Designing a minibinder against an orphan protein

The target is an orphan protein, and the sequence used here may be just one domain of it. Its site is a surface of strands bordered by loops, mixing nonpolar side chains with polar and charged ones.

Target sequence: MRAWLAASLLLLLSGQVTAHQLKAAMTTVLINERTGNLELMHRFYLHDTEHAVETLIGGHADLFKHAKDRAEFAKYVNRKVALQLADKTPLKLSLVGQEVDGKFFWVYQETQIPADFSALRMQHGALRDVWADQVNMVNFEGKGKVKTLHFDGEDNWLTVHFDK

Starting binder, a minibinder of 69 residues: MTEEEKKLKEEALAILDKAYVVFMKENKKLLKALKELGAPEEVIADADEYKYEVVEGYYRLFRKIMALQ

Computed backbone of the complex, before any changes:
Amino acid sequence: MRAWLAASLLLLLSGQVTAHQLKAAMTTVLINERTGNLELMHRFYLHDTEHAVETLIGGHADLFKHAKDRAEFAKYVNRKVALQLADKTPLKLSLVGQEVDGKFFWVYQETQIPADFSALRMQHGALRDVWADQVNMVNFEGKGKVKTLHFDGEDNWLTVHFDK
Amino acid sequence: MTEEEKKLKEEALAILDKAYVVFMKENKKLLKALKELGAPEEVIADADEYKYEVVEGYYRLFRKIMALQ
């Protein structure tokens, strides 16, 4: 009986280890007419960010202590996120900052609001090259009703359509 | 805020995030299944509208939990 309890506990612990933390990131794209900018606010789990930096560049990462590690991840995000107009004209995203906040890491990007658009094309590949089960959720605010895109699996370019 | 309260806040946010991601995955499957069934357009539109209500609720609640002292 004690051997079976130990084996059962090990199986439960192994299942918990393999059923690890949610692999997700949450992005808000704000159409901010006050500033004239599309503002992108990416929220990552801090632990996932540190692991990704270690996997991508090697060594030990510490986002609390090392500005270089924060900058490396932010540059990586800037390469993995793209916006286009419906006709595929690219919008140039500028990396404008990053910060640690509790158990989260935030990356901020912006670009000028296009003069006239009813749809946007988006690519959001951050962490999806590190974890196959990574999901990147995006909400679009400030242009009528909130709209969403959901990046998983083999998703590459997705299109959001606005009501107005 | 105490350290225990901060831990509970972080746990609450993690639970909320998981519920949201699971919902969005299952809602995508539901919409696909309804379209394959040839469900009336009204039914598909209601399922899609429900998704957006959940999206709005998620972000509102996330912001309120984040703001807890």
């Amino acid at each position: 009986m004690r051997a079976w309890l130990a084996a059962s506990l090990l199986l439960l612990l192994s299942g918990q280890v393999t059923a690890h933390q949610l692999k997700a990131a949450m992005t808000t794209v704000l159409i901010n007419e006050r500033t004239g900018n599309l503002e992108l606010m990416h929220r990552f789990y801090l632990h996932d960010t540190e692991h990704a930096v270690e996997t991508l560049i090697g060594g030990h990462a510490d986002l609390f202590k090392h500005a270089k590690d924060r900058a490396e991840f932010a540059k990586y995000v800037n390469r993995k996120v793209a916006l286009q107009l419906a006709d595929k004209t690219p919008l140039k995203l500028s990396l404008v900052g990053q910060e640690v906040d509790g158990k989260f890491f935030w990356v901020y990007q912006e670009t000028q609001i296009p003069a006239d658009f009813s749809a946007l094309r988006m690519q959001h590949g951050a962490l999806r090259d590190v974890w196959a089960d990574q999901v990147n959720m995006v909400n679009f605010e400030g242009k009528g009703k909130v709209k969403t895109l959901h990046f998983d699996g083999e998703d590459n370019w997705l299109t959001v359509h606005f009501d107005k | 805020m105490t350290e225990e309260e901060k831990k509970l806040k972080e746990e609450a946010l993690a639970i909320l995030d998981k519920a949201y991601v699971v919902f969005m995955k299952e809602n995508k499957k539901l919409l696909k299944a309804l379209k394959e069934l040839g469900a009336p357009e009204e039914v598909i539109a209601d399922a899609d509208e429900y998704k957006y209500e959940v999206v709005e609720g998620y972000y509102r609640l996330f912001r309120k939990i984040m703001a807890l002292q």

The binder meets the site with two helices. The first, from E10 to K28, reaches target residues including F104, R43, M137 and D152. The second, from E49 to M66, reaches the target's K145 to T148, N139, E141 and R43. All structures and binding effects here are computed predictions, not experimental findings. Each round mutates the best binder so far, called the reference, and is compared with it.

Round 1 changes Y to L at position 20, V to L at position 21 and M to L at position 66, and predicted binding is greatly reduced. Binder Y20 rests on target M26 and M137, whereas leucine only grazes M137. Binder L21 trades target M137 for A24 and M26, and L66 loses target F104. Thinner nonpolar packing may contribute, but no single mutation can be blamed.

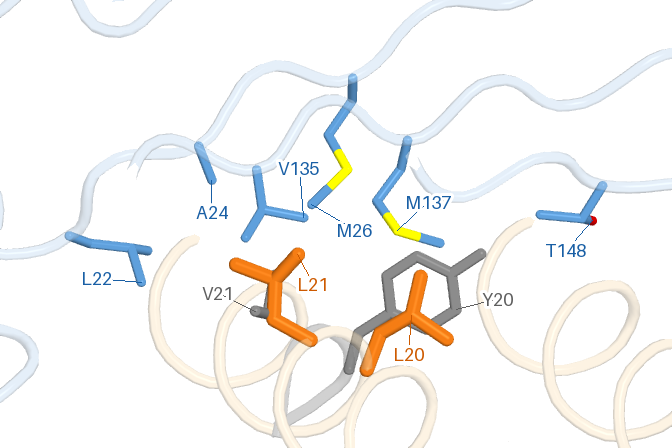
V to L at position 21 and Y to L at position 20 near target L22, A24, M26 and M137, with old side chains gray, new ones orange and target residues blue. Throughout, dashed lines are the polar contacts of just the one model drawn; the description keeps to bonds found in a majority of the models.

Round 2 combines E to D at position 10, D to R at position 17 and F to A at position 62. The variant ranks far lower, and the model cannot place it reliably. In the reference, binder D17 forms a salt bridge with target R43 and a hydrogen bond with Y45, while binder E10 pairs with target K103 and binder F62 lies against R43. Putting arginine opposite arginine is a plausible cause, though it is not tested alone.

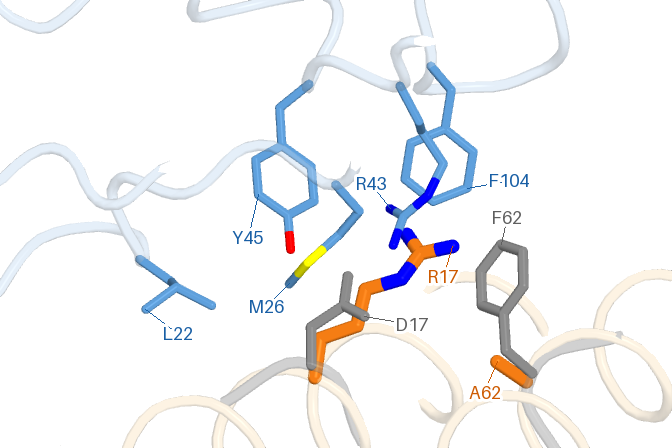
D to R at position 17 and F to A at position 62, laid onto the earlier pose, near target R43, Y45 and F104.

In round 3, E to A at position 10, E to D at position 49 and Y to F at position 59 make the binder much less likely to bind, by the model. Again the placement is uncertain. Alanine cannot keep the salt bridge to target K103, aspartate has less reach toward target K145, and phenylalanine lacks the hydroxyl for bonding to target N139. Any of these could matter.

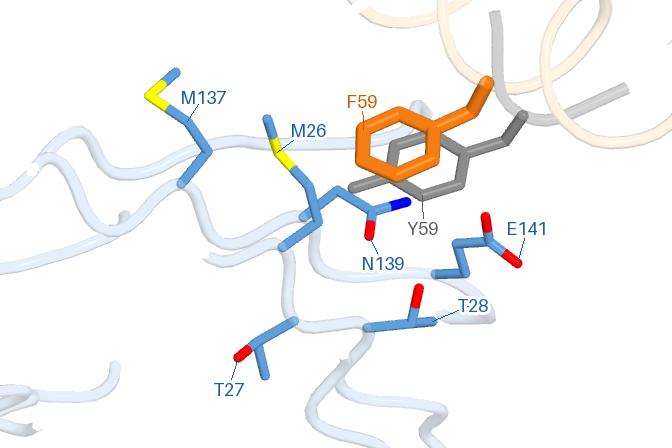
Y to F at position 59 with target T28, M137, N139 and E141.

Round 4 makes one mutation, K to I at position 28, which is expected to hurt badly. Binder K28, in the first helix, forms a salt bridge with target D152. With a short, uncharged isoleucine there, no dependable binding arrangement emerges, suggesting that the lysine helps anchor the helix.

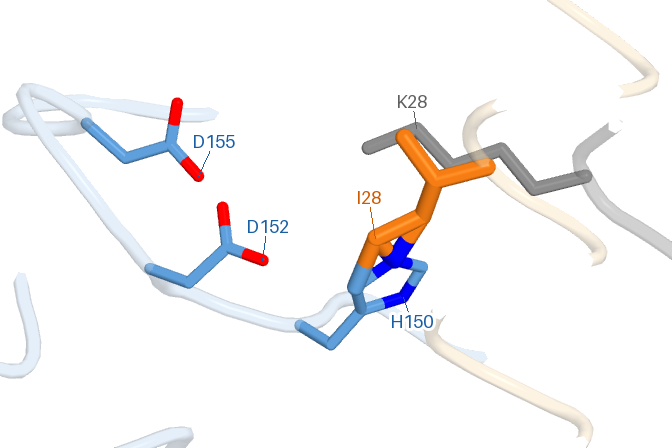
K to I at position 28 with target H150, D152 and D155.

Round 5 pairs F to Y at position 62 with R to H at position 63, and the result is inferior by the score. Tyrosine only brushes target R43 and W106, where phenylalanine sits against R43. Histidine, shorter and mostly neutral, gives up the arginine's salt bridge to target E141. Either loss could explain the drop.

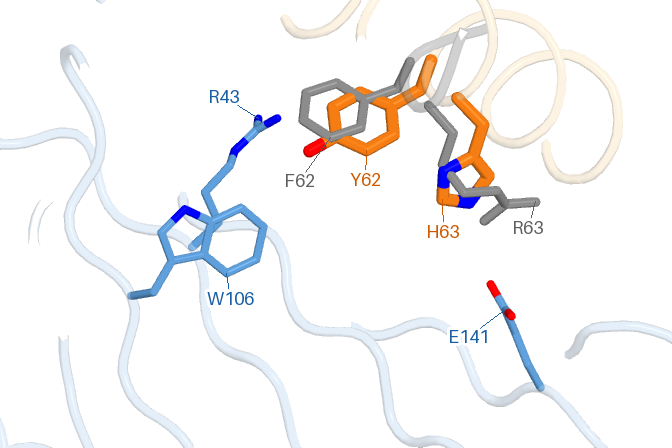
F to Y at position 62 and R to H at position 63 with target R43, W106 and E141.

With P to D at position 40 and Y to K at position 52, round 6 leaves predicted binding about unchanged. Binder position 40 is in a loop and makes no lasting target contact either way. Lysine loses the tyrosine's packing on target K145, K147 and T148, but the binder shifts and its K6 finds a salt bridge with target D101. Gains may offset losses, and the reference stays.

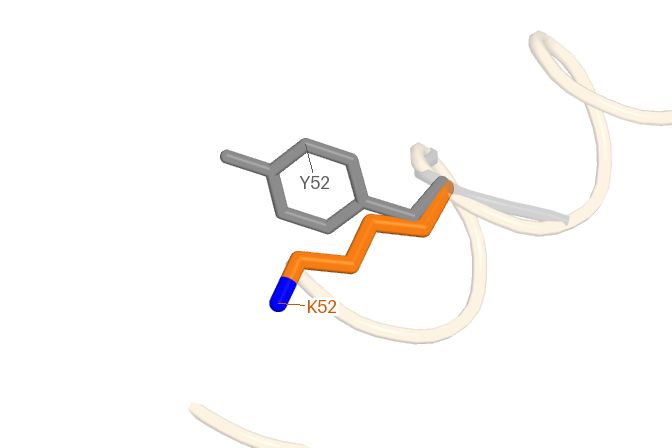
Y to K at position 52, with the old binder laid onto the new pose and no target residue close enough to draw.

Round 7 tries E to D at position 56 and ranks about level. The shorter acid no longer reaches target V146, so that contact seems to count for little in this design. The mutation is not kept.

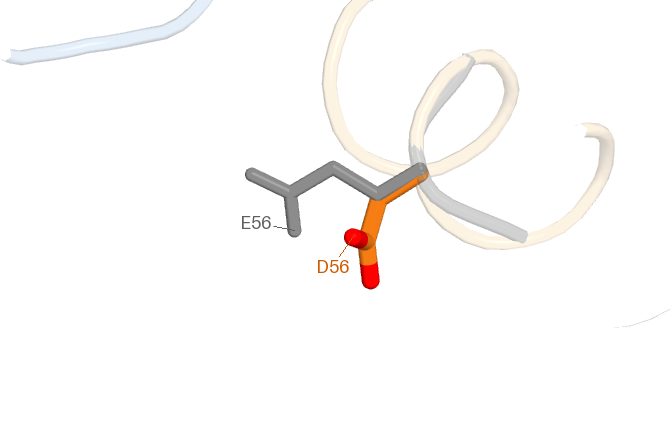
E to D at position 56, with the old binder laid onto the new pose and no target residue near enough to show.

In round 8, K to E at position 7 improves predicted binding. Neither side chain touches the target consistently, so the contacts do not explain the gain. An acid near the start of a helix can stabilize it, which is one possibility. This variant becomes the reference.

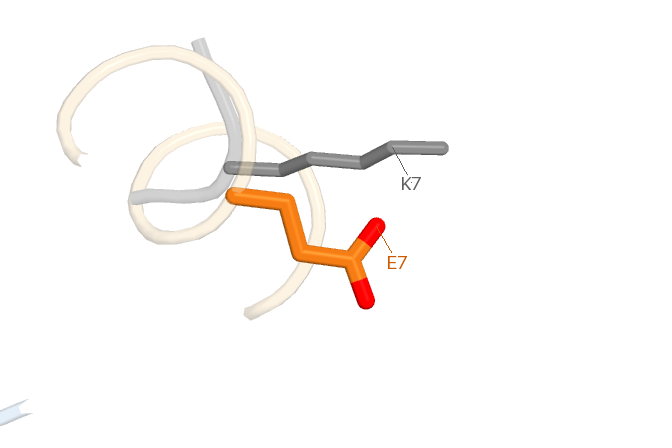
K to E at position 7, with no target residue close enough to draw.

Round 9 introduces E to W at position 56, and the variant is far inferior by the score. The glutamate has no stable target contact in the current reference, while tryptophan packs against target V146. An added contact is therefore no guarantee of a gain. Since aspartate is tolerated here, the ring's bulk or the lost charge may be responsible.

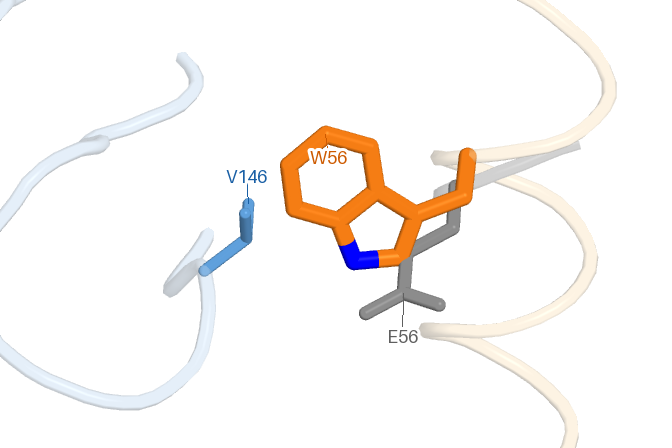
E to W at position 56 with target V146.

Round 10, V to R at position 55, ranks much lower. Binder V55 sits against target T148. Arginine instead reaches target N139 and V146 and forms a salt bridge with E141, while binder Y58 loses its hydrogen bond to target R43. Despite the new polar contacts, this spot appears to prefer a nonpolar side chain.

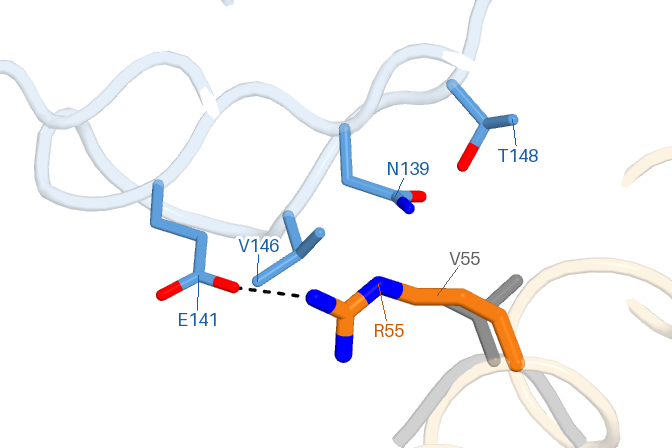
V to R at position 55 with target N139, E141, V146 and T148.

Round 11 brings M to L at position 24, K to R at position 51 and E to D at position 56, together expected to hurt severely. In the reference, binder M24 leans on target M137 and binder K51 skims target T148. The variant's placement is too uncertain for a comparison of contacts. Aspartate at 56 is tolerated in round 7, which casts some suspicion on the other two mutations.

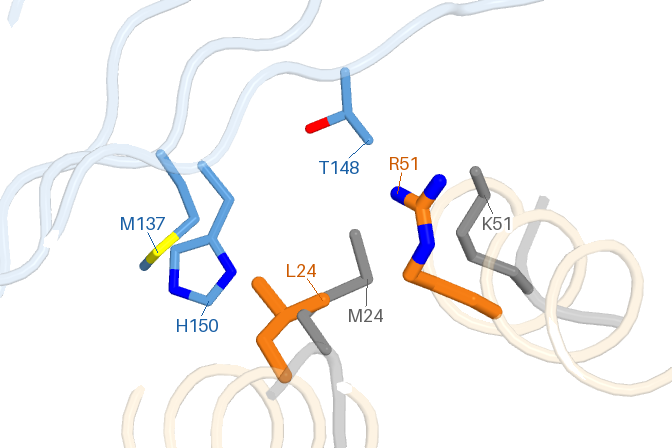
M to L at position 24 and K to R at position 51 with target M137, T148 and H150.

For round 12, F to L at position 62 makes no clear difference to predicted binding. Leucine makes only glancing contact with target R43, while binder M66 gains packing on target W106. The aromatic ring seems dispensable, but the reference is unchanged.

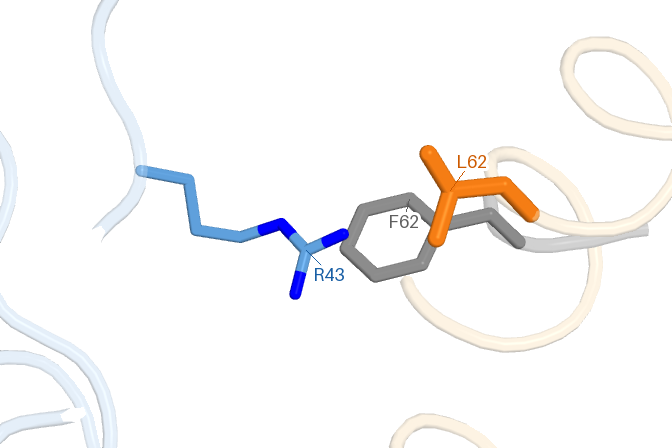
F to L at position 62 with target R43.

Round 13 changes M to Y at position 24, Y to Q at position 52 and E to I at position 56. By the model, this variant is far less likely to bind. Binder Y24 leaves target M137 for V135, H150 and D152, hydrogen bonding to the last, while Q52 and I56 hold no lasting target contacts. The binder shifts, its K28 slips off target H150, and its E49 loses target K145. The large ring may displace the first helix, though the mutations cannot be separated.

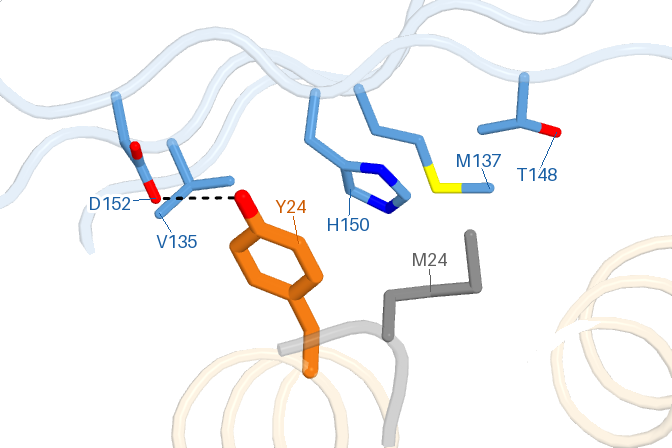
M to Y at position 24 with target V135, M137, H150 and D152.

Round 14 combines M to G at position 24, Y to E at position 52 and V to L at position 55, and it ranks higher. Glycine gives up target M137, glutamate only grazes K147 in place of the tyrosine's broader packing, and leucine keeps T148. Meanwhile, binder K28 and E56 gain hydrogen bonds to the target backbone at H150 and V146, respectively, although binder Y58 and F62 lose their hold on target R43. Less bulk at 24 and 52 may let the helices settle against the backbone. All three mutations enter the reference.

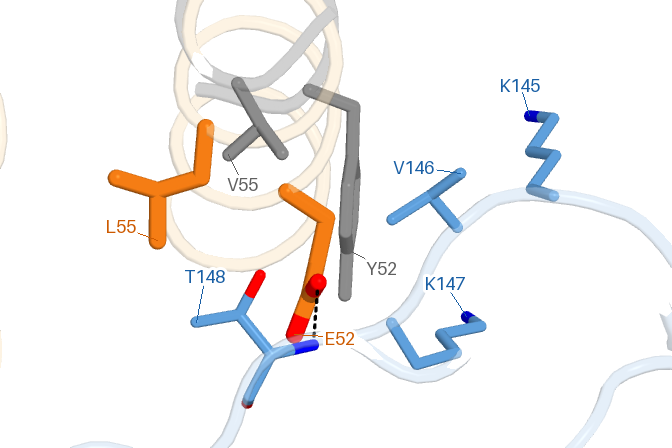
Y to E at position 52 and V to L at position 55 with target K145, V146, K147 and T148.

In round 15, E to D at position 10 and Y to Q at position 20 prove superior by the score. Aspartate preserves the hydrogen bond to the backbone of target K103 and the packing on F104. Glutamine keeps target M137 but drops M26 and N139. Elsewhere, binder K28, E52 and L55 gain packing on target D152, K147 and M137, respectively, hinting at a closer fit. Both mutations are carried forward with shared credit. Aspartate at 10 also appears in round 2, a reminder that a group's outcome cannot be assigned to each member.

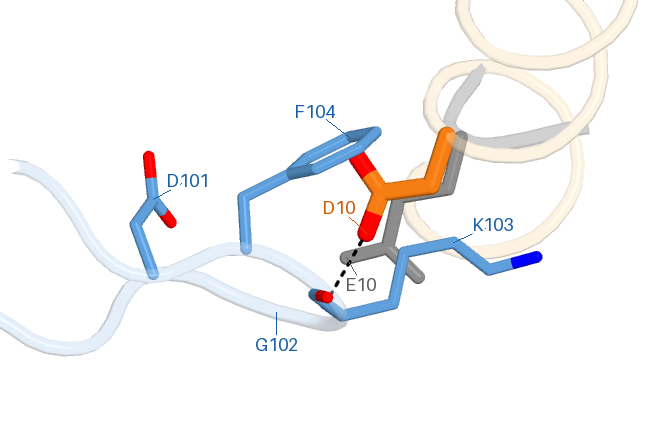
E to D at position 10 with target D101, G102, K103 and F104.

Round 16 makes K to M at position 28 and Y to I at position 59, and predicted binding falls sharply. Methionine loses the lysine's salt bridges to target D152 and D155 and its backbone bond to H150. Isoleucine keeps target N139 and V146 but loses T28 and the hydrogen bond to E141, and the binder moves. The result agrees with round 4, although either mutation could contribute.

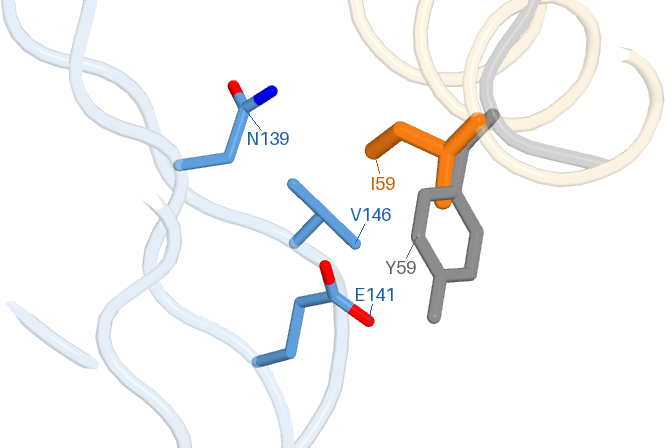
Y to I at position 59, with the old binder laid onto the new pose, near target N139, E141 and V146.

Round 17, L to V at position 55 with F to Y at position 62, is expected to hurt. Valine retains target T148 but no longer reaches M137. Tyrosine packs on target M26, replacing the phenylalanine's faint contacts, and binder K28 loses packing on target H150 and D152. Tyrosine at 62 also accompanies the drop in round 5, so the shorter side chain at 55 cannot take all the blame.

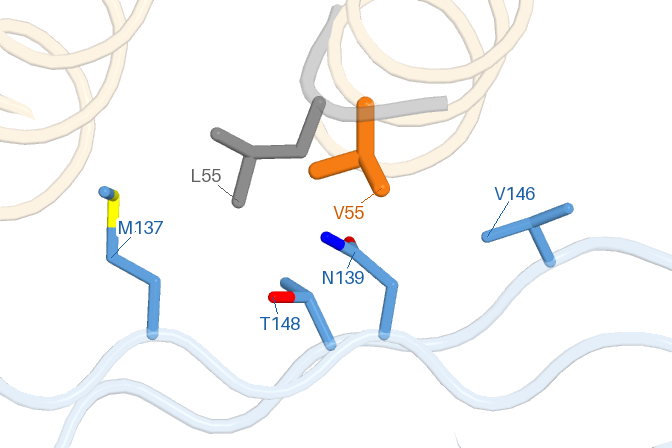
L to V at position 55 with target M137, N139, V146 and T148.

Round 18 tests A to I at position 14, and predicted binding is essentially unchanged. Isoleucine adds target F104 to the alanine's contact with Y45, but binder L55 loses target M137. The extra bulk brings no net benefit and is not kept.

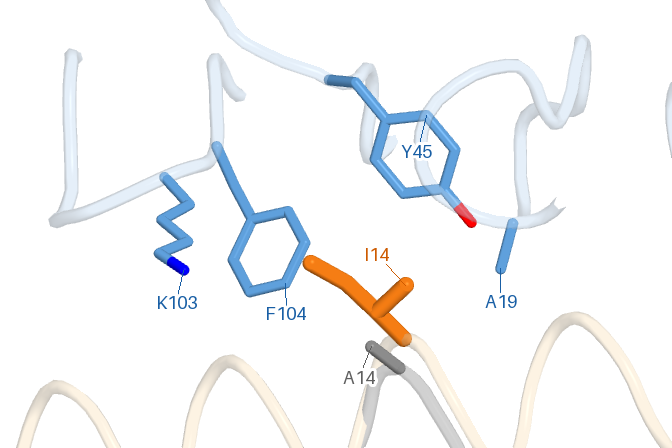
A to I at position 14 with target A19, Y45, K103 and F104.

The best design is the reference from round 15, carrying E7, D10, Q20, G24, E52 and L55. It ranks far higher than the starting binder, and the model is confident in its interface.

Final binder sequence: MTEEEKELKDEALAILDKAQVVFGKENKKLLKALKELGAPEEVIADADEYKEEVLEGYYRLFRKIMALQ

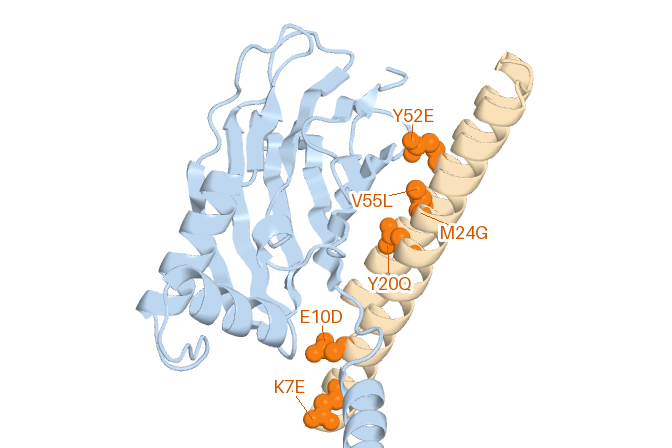
The final complex, with the target pale blue, the binder pale orange and side chains that differ from the start as orange spheres.

Along the first helix, the predictions favor lysine at binder position 28, facing target D152, D155 and H150, a preference supported by a single mutation. The best design also keeps an acid at 17 for target R43 and Y45, with D10 and L13 against target F104. Its A14, Q20 and V21 cover target Y45, M137 and L22, respectively. Glycine at 24 and glutamine at 20 are favored only within groups, while glutamate at 7 helps on its own, without lasting target contact.

Along the second helix, the predictions favor a nonpolar residue such as leucine at 55 against target M137 and T148, flanked by glutamates at 52 and 56 that bond to the target backbone. Binder Y59 and R63 offer a hydroxyl and a positive charge to target E141, though neither is tested alone. The clearest things to avoid are isoleucine at 28, arginine at 55 and tryptophan at 56. Arginine at 17 and tyrosine at 24 or 62 are suspect on weaker evidence. Overall, the predictions favor matched charges and backbone hydrogen bonds around modestly sized nonpolar side chains, with little reward for added bulk.